Interviewer: A lone tyrosine is the only aromatic residue at this site on an archaeal Toprim domain-containing protein.

The target sequence is: MNDEKFLSLLDSLIEINENTPVIVEGIRDEKALRKIGLKGKIIIFNRGKSLYDFSEIISNLYNEVIILFDNDRRGRYLTRYVSRILESKGVRVNLEYRDFIFSMLEMKGIEEISTFYEESIERRINGKRRRMQ

The starting minibinder is: GEEADRREAEENFEGARGLFQLFLEFARRRAERKIAARRMSPGEREALYEREADKGQARFKDLYARSNPNPRVRRLIFARLDAERRQ

Modelled complex:
């Protein structure tokens, strides 16, 4: 695992989230992203609305979004359809972070991201620890 | 005790410094991208580098605190890192 590349990607995500909403499937995904330091807007997919209605609301509020749905059958479906609707309404859809995360890590869901991040941090901290003589 | 905390801070310092320097490098790269995106005076560039470094330091401290719950050890490490960055 290339911890520096992963940490660099997440630093970039934290920065872009200051001004760009991140869309996730559920509350556990949001909690994981908050644990790694995202402080900007995180939008949870609302199951009480159709994909079109959800996407329309987003398009009225934002010109660009970052999509971080899970990498399972449902998450890929949501990614495809929400992206298509948002793009048809002139919203820039950023899938770069999703693509990098799921290409670099054996991760099924975004809720796991905080564990991977904490492990990368721990390896970096503890790998340089020195014993007193 | 206080002596144990000092020993722990000494043992952990190089790992903390390595991670801190990585976050400062991330900050430098952010500043370079912003400089490339628009023209800036030398004074504006210096201020930008400082602002991005401050942001990187804050992110590092927040993350490090989650991995190291002992506040006395953290304070010793952070004080030393702050001093190194200033000079």

How do they meet?

Designer: Every structure and binding outcome here is a computer prediction, not a measurement. Two binder helices face an acidic stretch of the target, including D11, E15 and E18, and a greasier patch formed by I121, I125 and that tyrosine, Y117.

Interviewer: What comes of S to W at position 67, where the binder's second helix only grazes target I121, E122 and I125?

Designer: The design scores above the start and becomes the incumbent. W67 rests against all of those and target E118, and hydrogen-bonds to E122. The broad ring probably covers surface that serine leaves exposed.

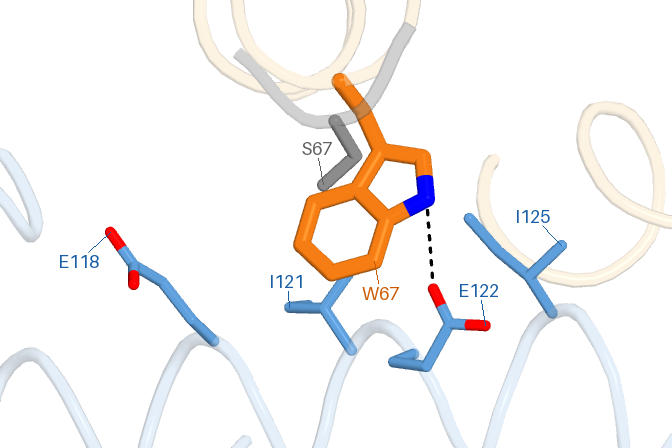
S to W at position 67 beside target E118, I121, E122 and I125, with the old side chain gray, the new orange and the target's residues blue. These views use one predicted model apiece and draw its polar contacts as dashes; the text goes by what most predictions agree on, which may be fewer bonds.

Interviewer: On the first helix, what about E to P at position 14 with L to F at position 22? E14 has no lasting contact, while L22 lies against target E4 and R124.

Designer: The calculation strongly disfavors the pair, and no reliable complex emerges. Proline may disrupt the helix, or phenylalanine may crowd the interface.

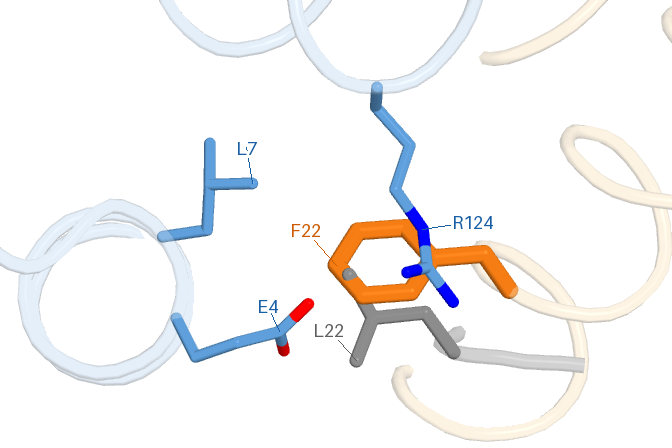
L to F at position 22, with target E4, L7 and R124.

Interviewer: Take E to D at position 11 and L to M at position 19. E11 brushes target R129, and L19 sits against I121, R124 and I125.

Designer: That is a much poorer predicted binder. The new aspartate has no stable partner, and M19 keeps the isoleucines but loses R124. Shorter reach or a looser fit could be responsible.

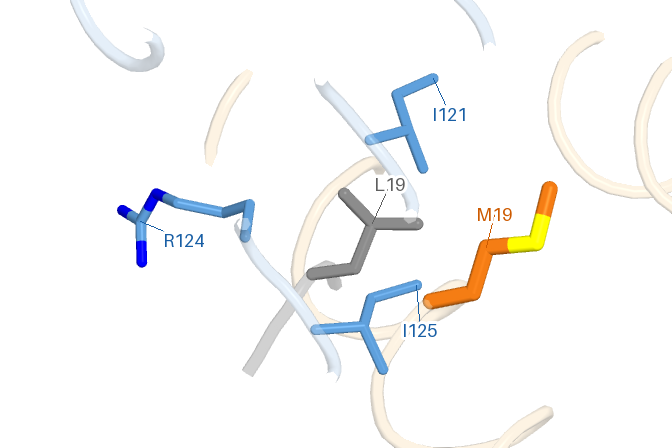
L to M at position 19, with target I121, R124 and I125.

Interviewer: And F to Q at position 26 with W to A at position 67? F26, on the first helix, covers target L7, S8 and D11, while W67 covers the isoleucine patch.

Designer: It scores far below the incumbent, with no dependable placement. Removing both rings presumably sacrifices too much buried surface.

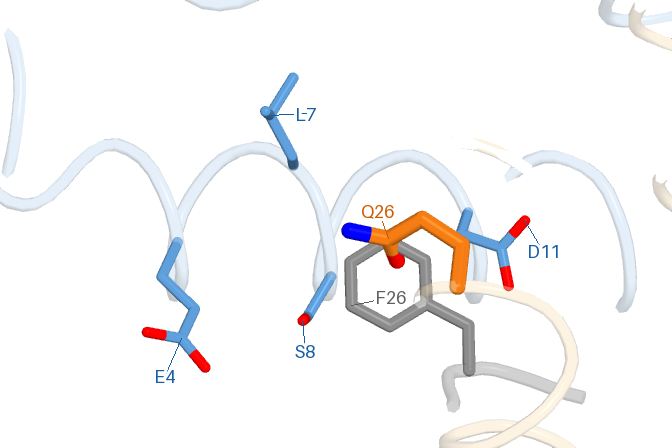
F to Q at position 26, with target E4, L7, S8 and D11.

Interviewer: R59, on the second helix, forms salt bridges with target D11, E15 and E18. How does R to S at position 59 fare?

Designer: It underperforms in silico. Serine holds no contact, and binder R30 and K55 also let go of E15, although R33 picks it up. This acidic stretch seems to prefer a long, positive side chain.

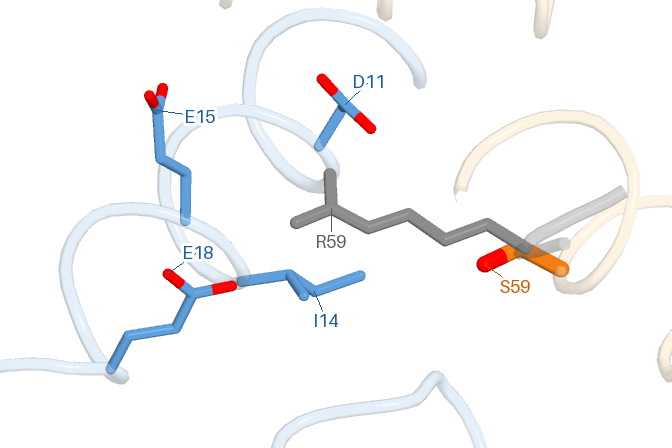
R to S at position 59, with target D11, I14, E15 and E18.

Interviewer: What about L to E at position 22, the leucine against target E4 and R124?

Designer: The calculation disfavors it. E22 forms salt bridges with target R124 and K128, but the E4 contact goes, as does much of W67's packing. The new charge pairs apparently fail to repay the lost nonpolar contact.

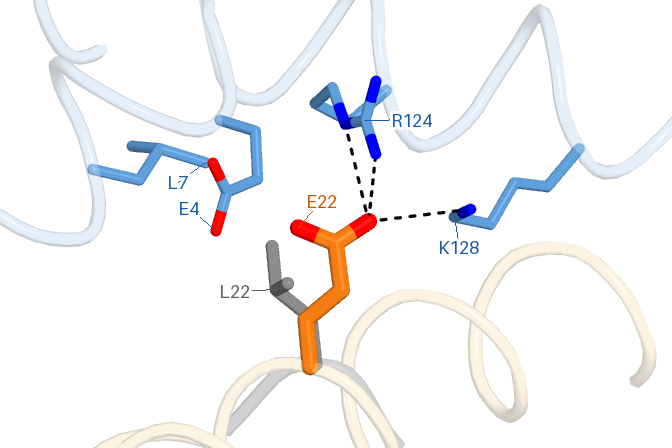
L to E at position 22, with target E4, L7, R124 and K128.

Interviewer: Suppose it is L to I at position 22, plus R to F at position 29, whose arginine pairs with target E4.

Designer: The design falls far below the incumbent's score. I22 touches only R124, and F29 finds no steady partner. Both positions lose E4, a plausible cause, though I cannot separate the replacements.

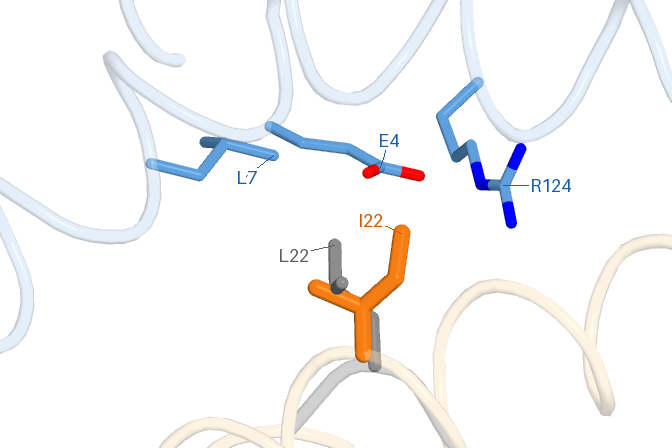
L to I at position 22, with target E4, L7 and R124.

Interviewer: Consider G to D at position 18 and D to E at position 62. G18 only skims target R124, and D62, on the second helix, has no regular contact.

Designer: This outperforms the incumbent in silico and replaces it. D18 lies against target R124 and K128, forming a salt bridge with the arginine, while the longer E62 reaches target K39. Either could help by meeting a positive charge.

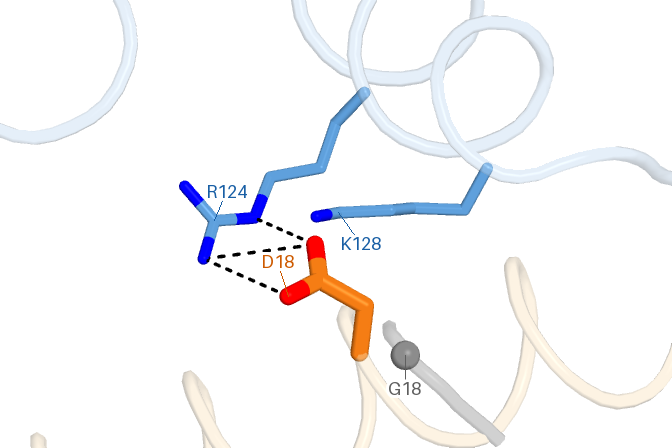
G to D at position 18, with target R124 and K128.

Interviewer: What if that pairing with R124 is undone, by D to G at position 18?

Designer: It scores about level, so the incumbent keeps D18. Glycine merely grazes target K128, while W67 regains contact with E118 and I121. That suggests E62 supplies most of the previous gain.

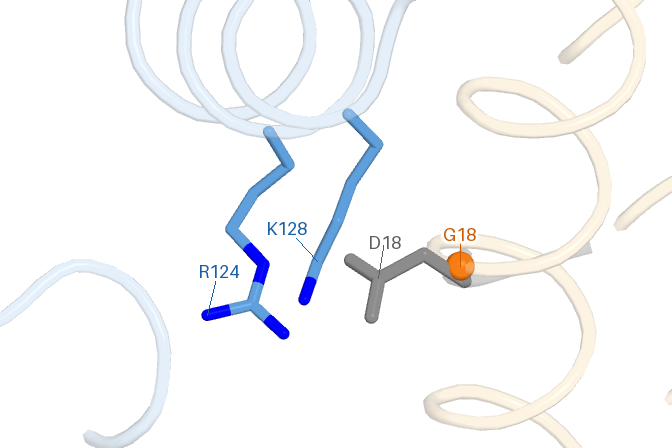
D to G at position 18, with target R124 and K128.

Interviewer: How about E to L at position 11 with L to P at position 19? E11 now pairs with target R129, bonds to R130 through the backbone and touches M132. L19 contacts I121 and I125.

Designer: The pair underperforms badly in silico, and the binder's position is uncertain. A mid-helix proline is a likely culprit, but the lost charge may matter too.

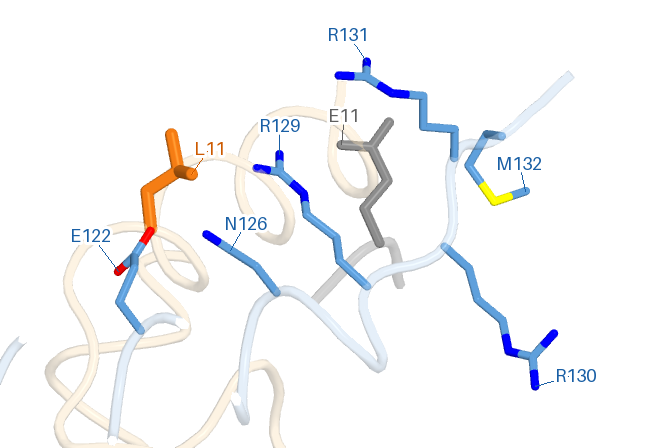
E to L at position 11, laid onto the earlier pose, with target R129, R130, R131 and M132.

Interviewer: R30, on the first helix, makes salt bridges with target D11 and E15. What does R to Y at position 30 do?

Designer: It gives a far poorer predicted binder, without a trustworthy pose. Tyrosine offers bulk and a hydroxyl, but lacks the positive charge those carboxylates probably need.

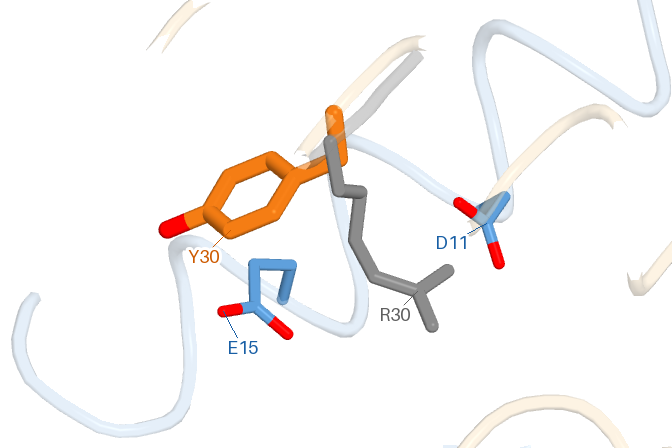
R to Y at position 30, laid onto the earlier pose, with target D11 and E15.

Interviewer: And R to E at position 30, facing the same acids?

Designer: That is also heavily disfavored by the calculation, with no settled complex. Repulsion is likely, but the tyrosine result suggests that losing arginine is costly in itself.

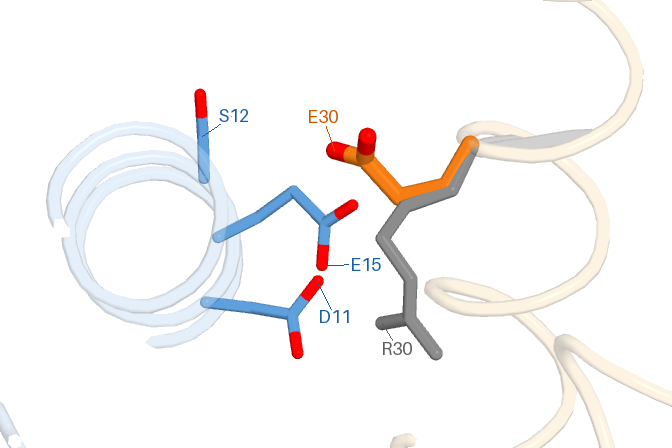
R to E at position 30, laid onto the earlier pose, with target D11, S12 and E15.

Interviewer: Try R to E at position 7 with F to W at position 26. R7 hardly reaches target M132, and F26 covers L7, S8 and D11.

Designer: It scores far lower and yields no convincing arrangement. Tryptophan may be too large here, although the charge reversal clouds that reading.

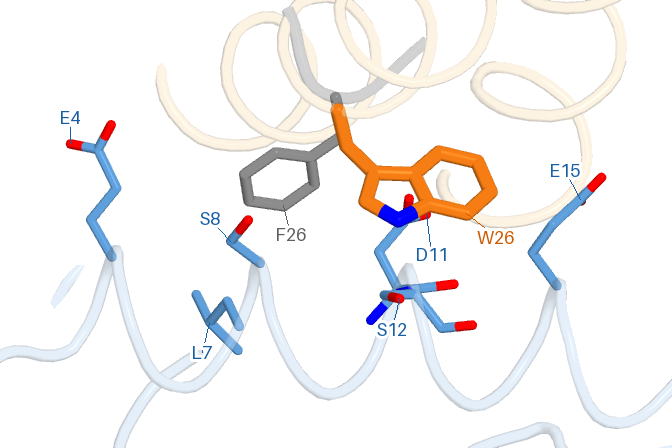
F to W at position 26, laid onto the earlier pose, with target L7, S8, D11 and nearby residues.

Interviewer: What about F to E at position 26 alone, over that same surface?

Designer: The calculation disfavors it sharply, and the binder has no reliable placement. Glutamate would remove the cover over target L7 and bring a negative charge close to D11.

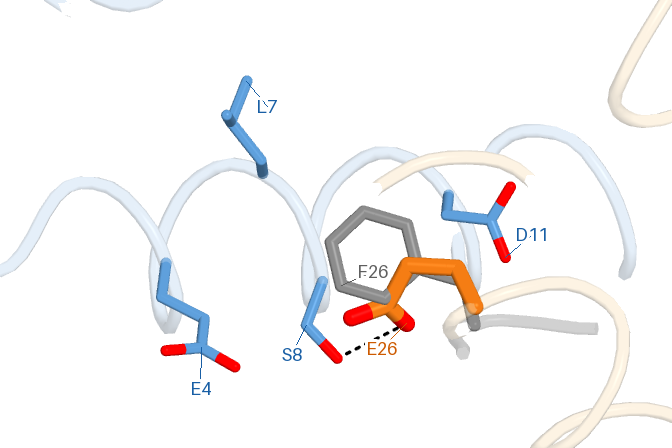
F to E at position 26, with target E4, L7, S8 and D11.

Interviewer: On the second helix, take L to V at position 63 and R to V at position 66. L63 touches target Y117 and I121, and R66 hydrogen-bonds to the backbone of K35.

Designer: This is a better predicted binder and the new incumbent. V63 keeps only I121, and V66 has no persistent contact. Elsewhere, binder F23 meets I121, R33 pairs with E15, and R59 bonds to the backbone of target I36, while binder E11 loses R129, and R30 and K55 lose their bridges to E15. Smaller side chains may let the helices settle differently, but the contacts do not clearly explain the gain.

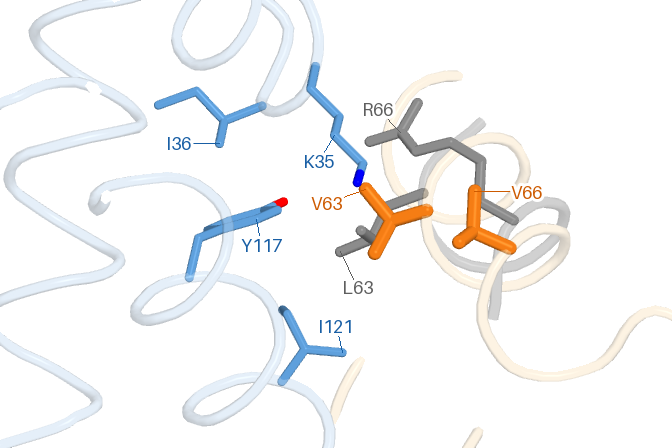
L to V at position 63 and R to V at position 66, with target K35, I36, Y117 and I121.

Interviewer: How does F to L at position 26 go with W to Y at position 67? F26 still covers target L7, S8 and D11, and W67 now rests on E122 and I125.

Designer: The design scores below the incumbent. L26 retains S8 and D11 but misses L7. Y67 keeps tryptophan's partners, adds I121 and bonds to the backbone of E118. I suspect the lost L7 contact, though neither replacement is isolated.

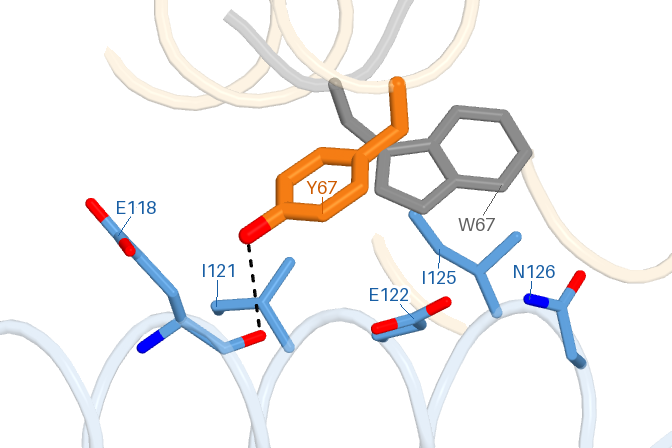
W to Y at position 67, with target E118, I121, E122, I125 and N126.

Interviewer: And F to Q at position 26 with R to I at position 29, changing the ring over target L7 and the partner of E4?

Designer: It underperforms by a wide margin in silico. Q26 bonds to the backbone of L7 and touches D11, while I29 holds no contact. A hydrogen bond seems inadequate compensation for the ring and the salt bridge together.

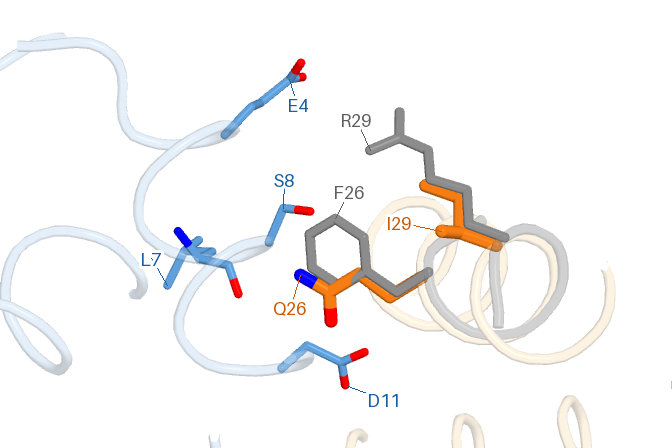
F to Q at position 26 and R to I at position 29, with target E4, L7, S8 and D11.

Interviewer: What does F to T at position 26 do by itself at the L7, S8 and D11 surface?

Designer: It makes a much poorer predicted binder. T26 reaches only D11, and although binder L22 now touches L7, F23 loses target I121 and K55 loses E18. With no charge introduced, this points to phenylalanine's size and nonpolar face as what matters.

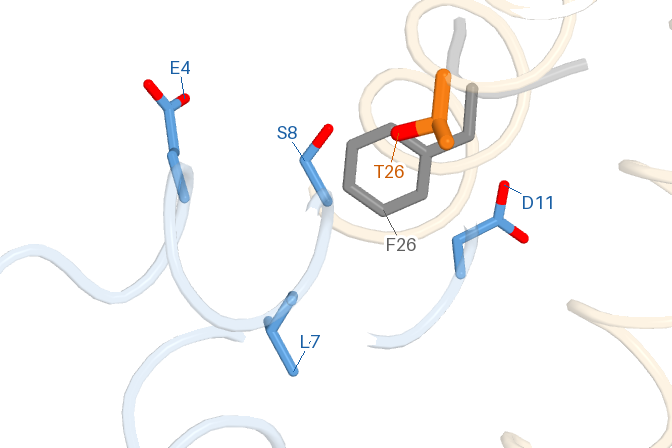
F to T at position 26, with target E4, L7, S8 and D11.

Interviewer: What about R to G at position 33 and K to A at position 55, which pair with target E15 and E18 respectively?

Designer: Together they score far below the incumbent, leaving no credible pose. The acidic stretch loses positive partners, and glycine may also loosen the first helix. Their separate costs are unknown.

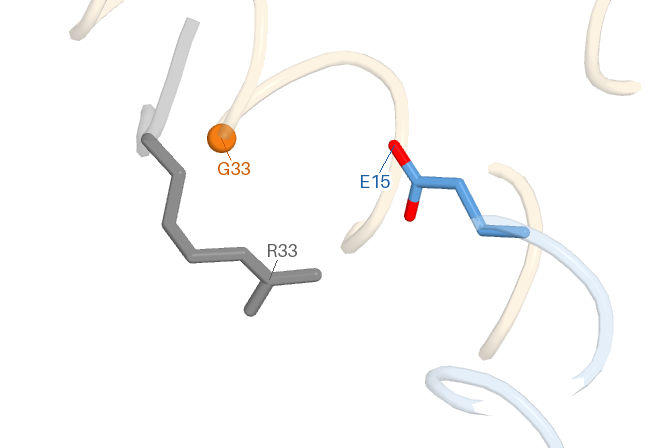
R to G at position 33, with target E15.

Interviewer: Which design stands best overall?

Designer: The incumbent carrying D18, E62, V63, V66 and W67. It scores far above the start, and its interface is predicted with confidence.

Its sequence is: GEEADRREAEENFEGARDLFQLFLEFARRRAERKIAARRMSPGEREALYEREADKGQARFKEVYAVWNPNPRVRRLIFARLDAERRQ

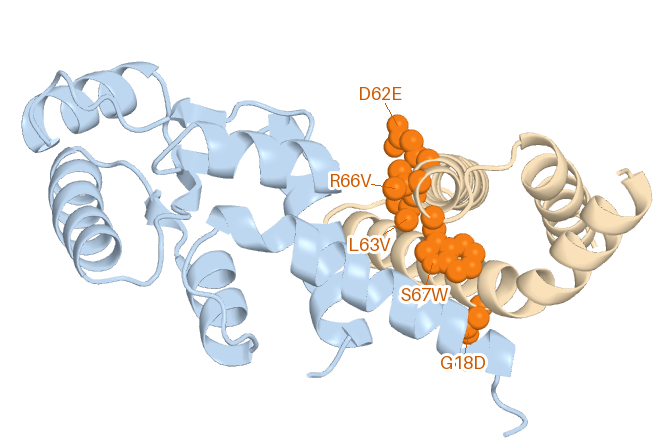
The whole final complex, with the target pale blue, the binder pale orange and side chains that differ from the start as orange spheres.

Interviewer: So what does this target want from a binder?

Designer: The predictions favor nonpolar cover beside well-placed charges. Binder F26 covers target L7, S8 and D11, with L22 nearby against E4 and R124. The target's I121 and I125 take a cluster of L19, F23, V63, Y64 and W67, with tryptophan preferred to serine at 67.

The acidic stretch favors long, positive side chains, with the clearest evidence for binder R30. R29, R33 and K55 also pair with it, but their replacements come only in combinations. Arginine is preferred to serine at 59, where it ends up bonding to target I36 and Y117. Binder E62 appears useful against target K39, while D18 seems optional.

The calculations argue against small or polar residues at 26, glutamate at 22, removing the positive charge at 30 and, less certainly, proline in the first helix.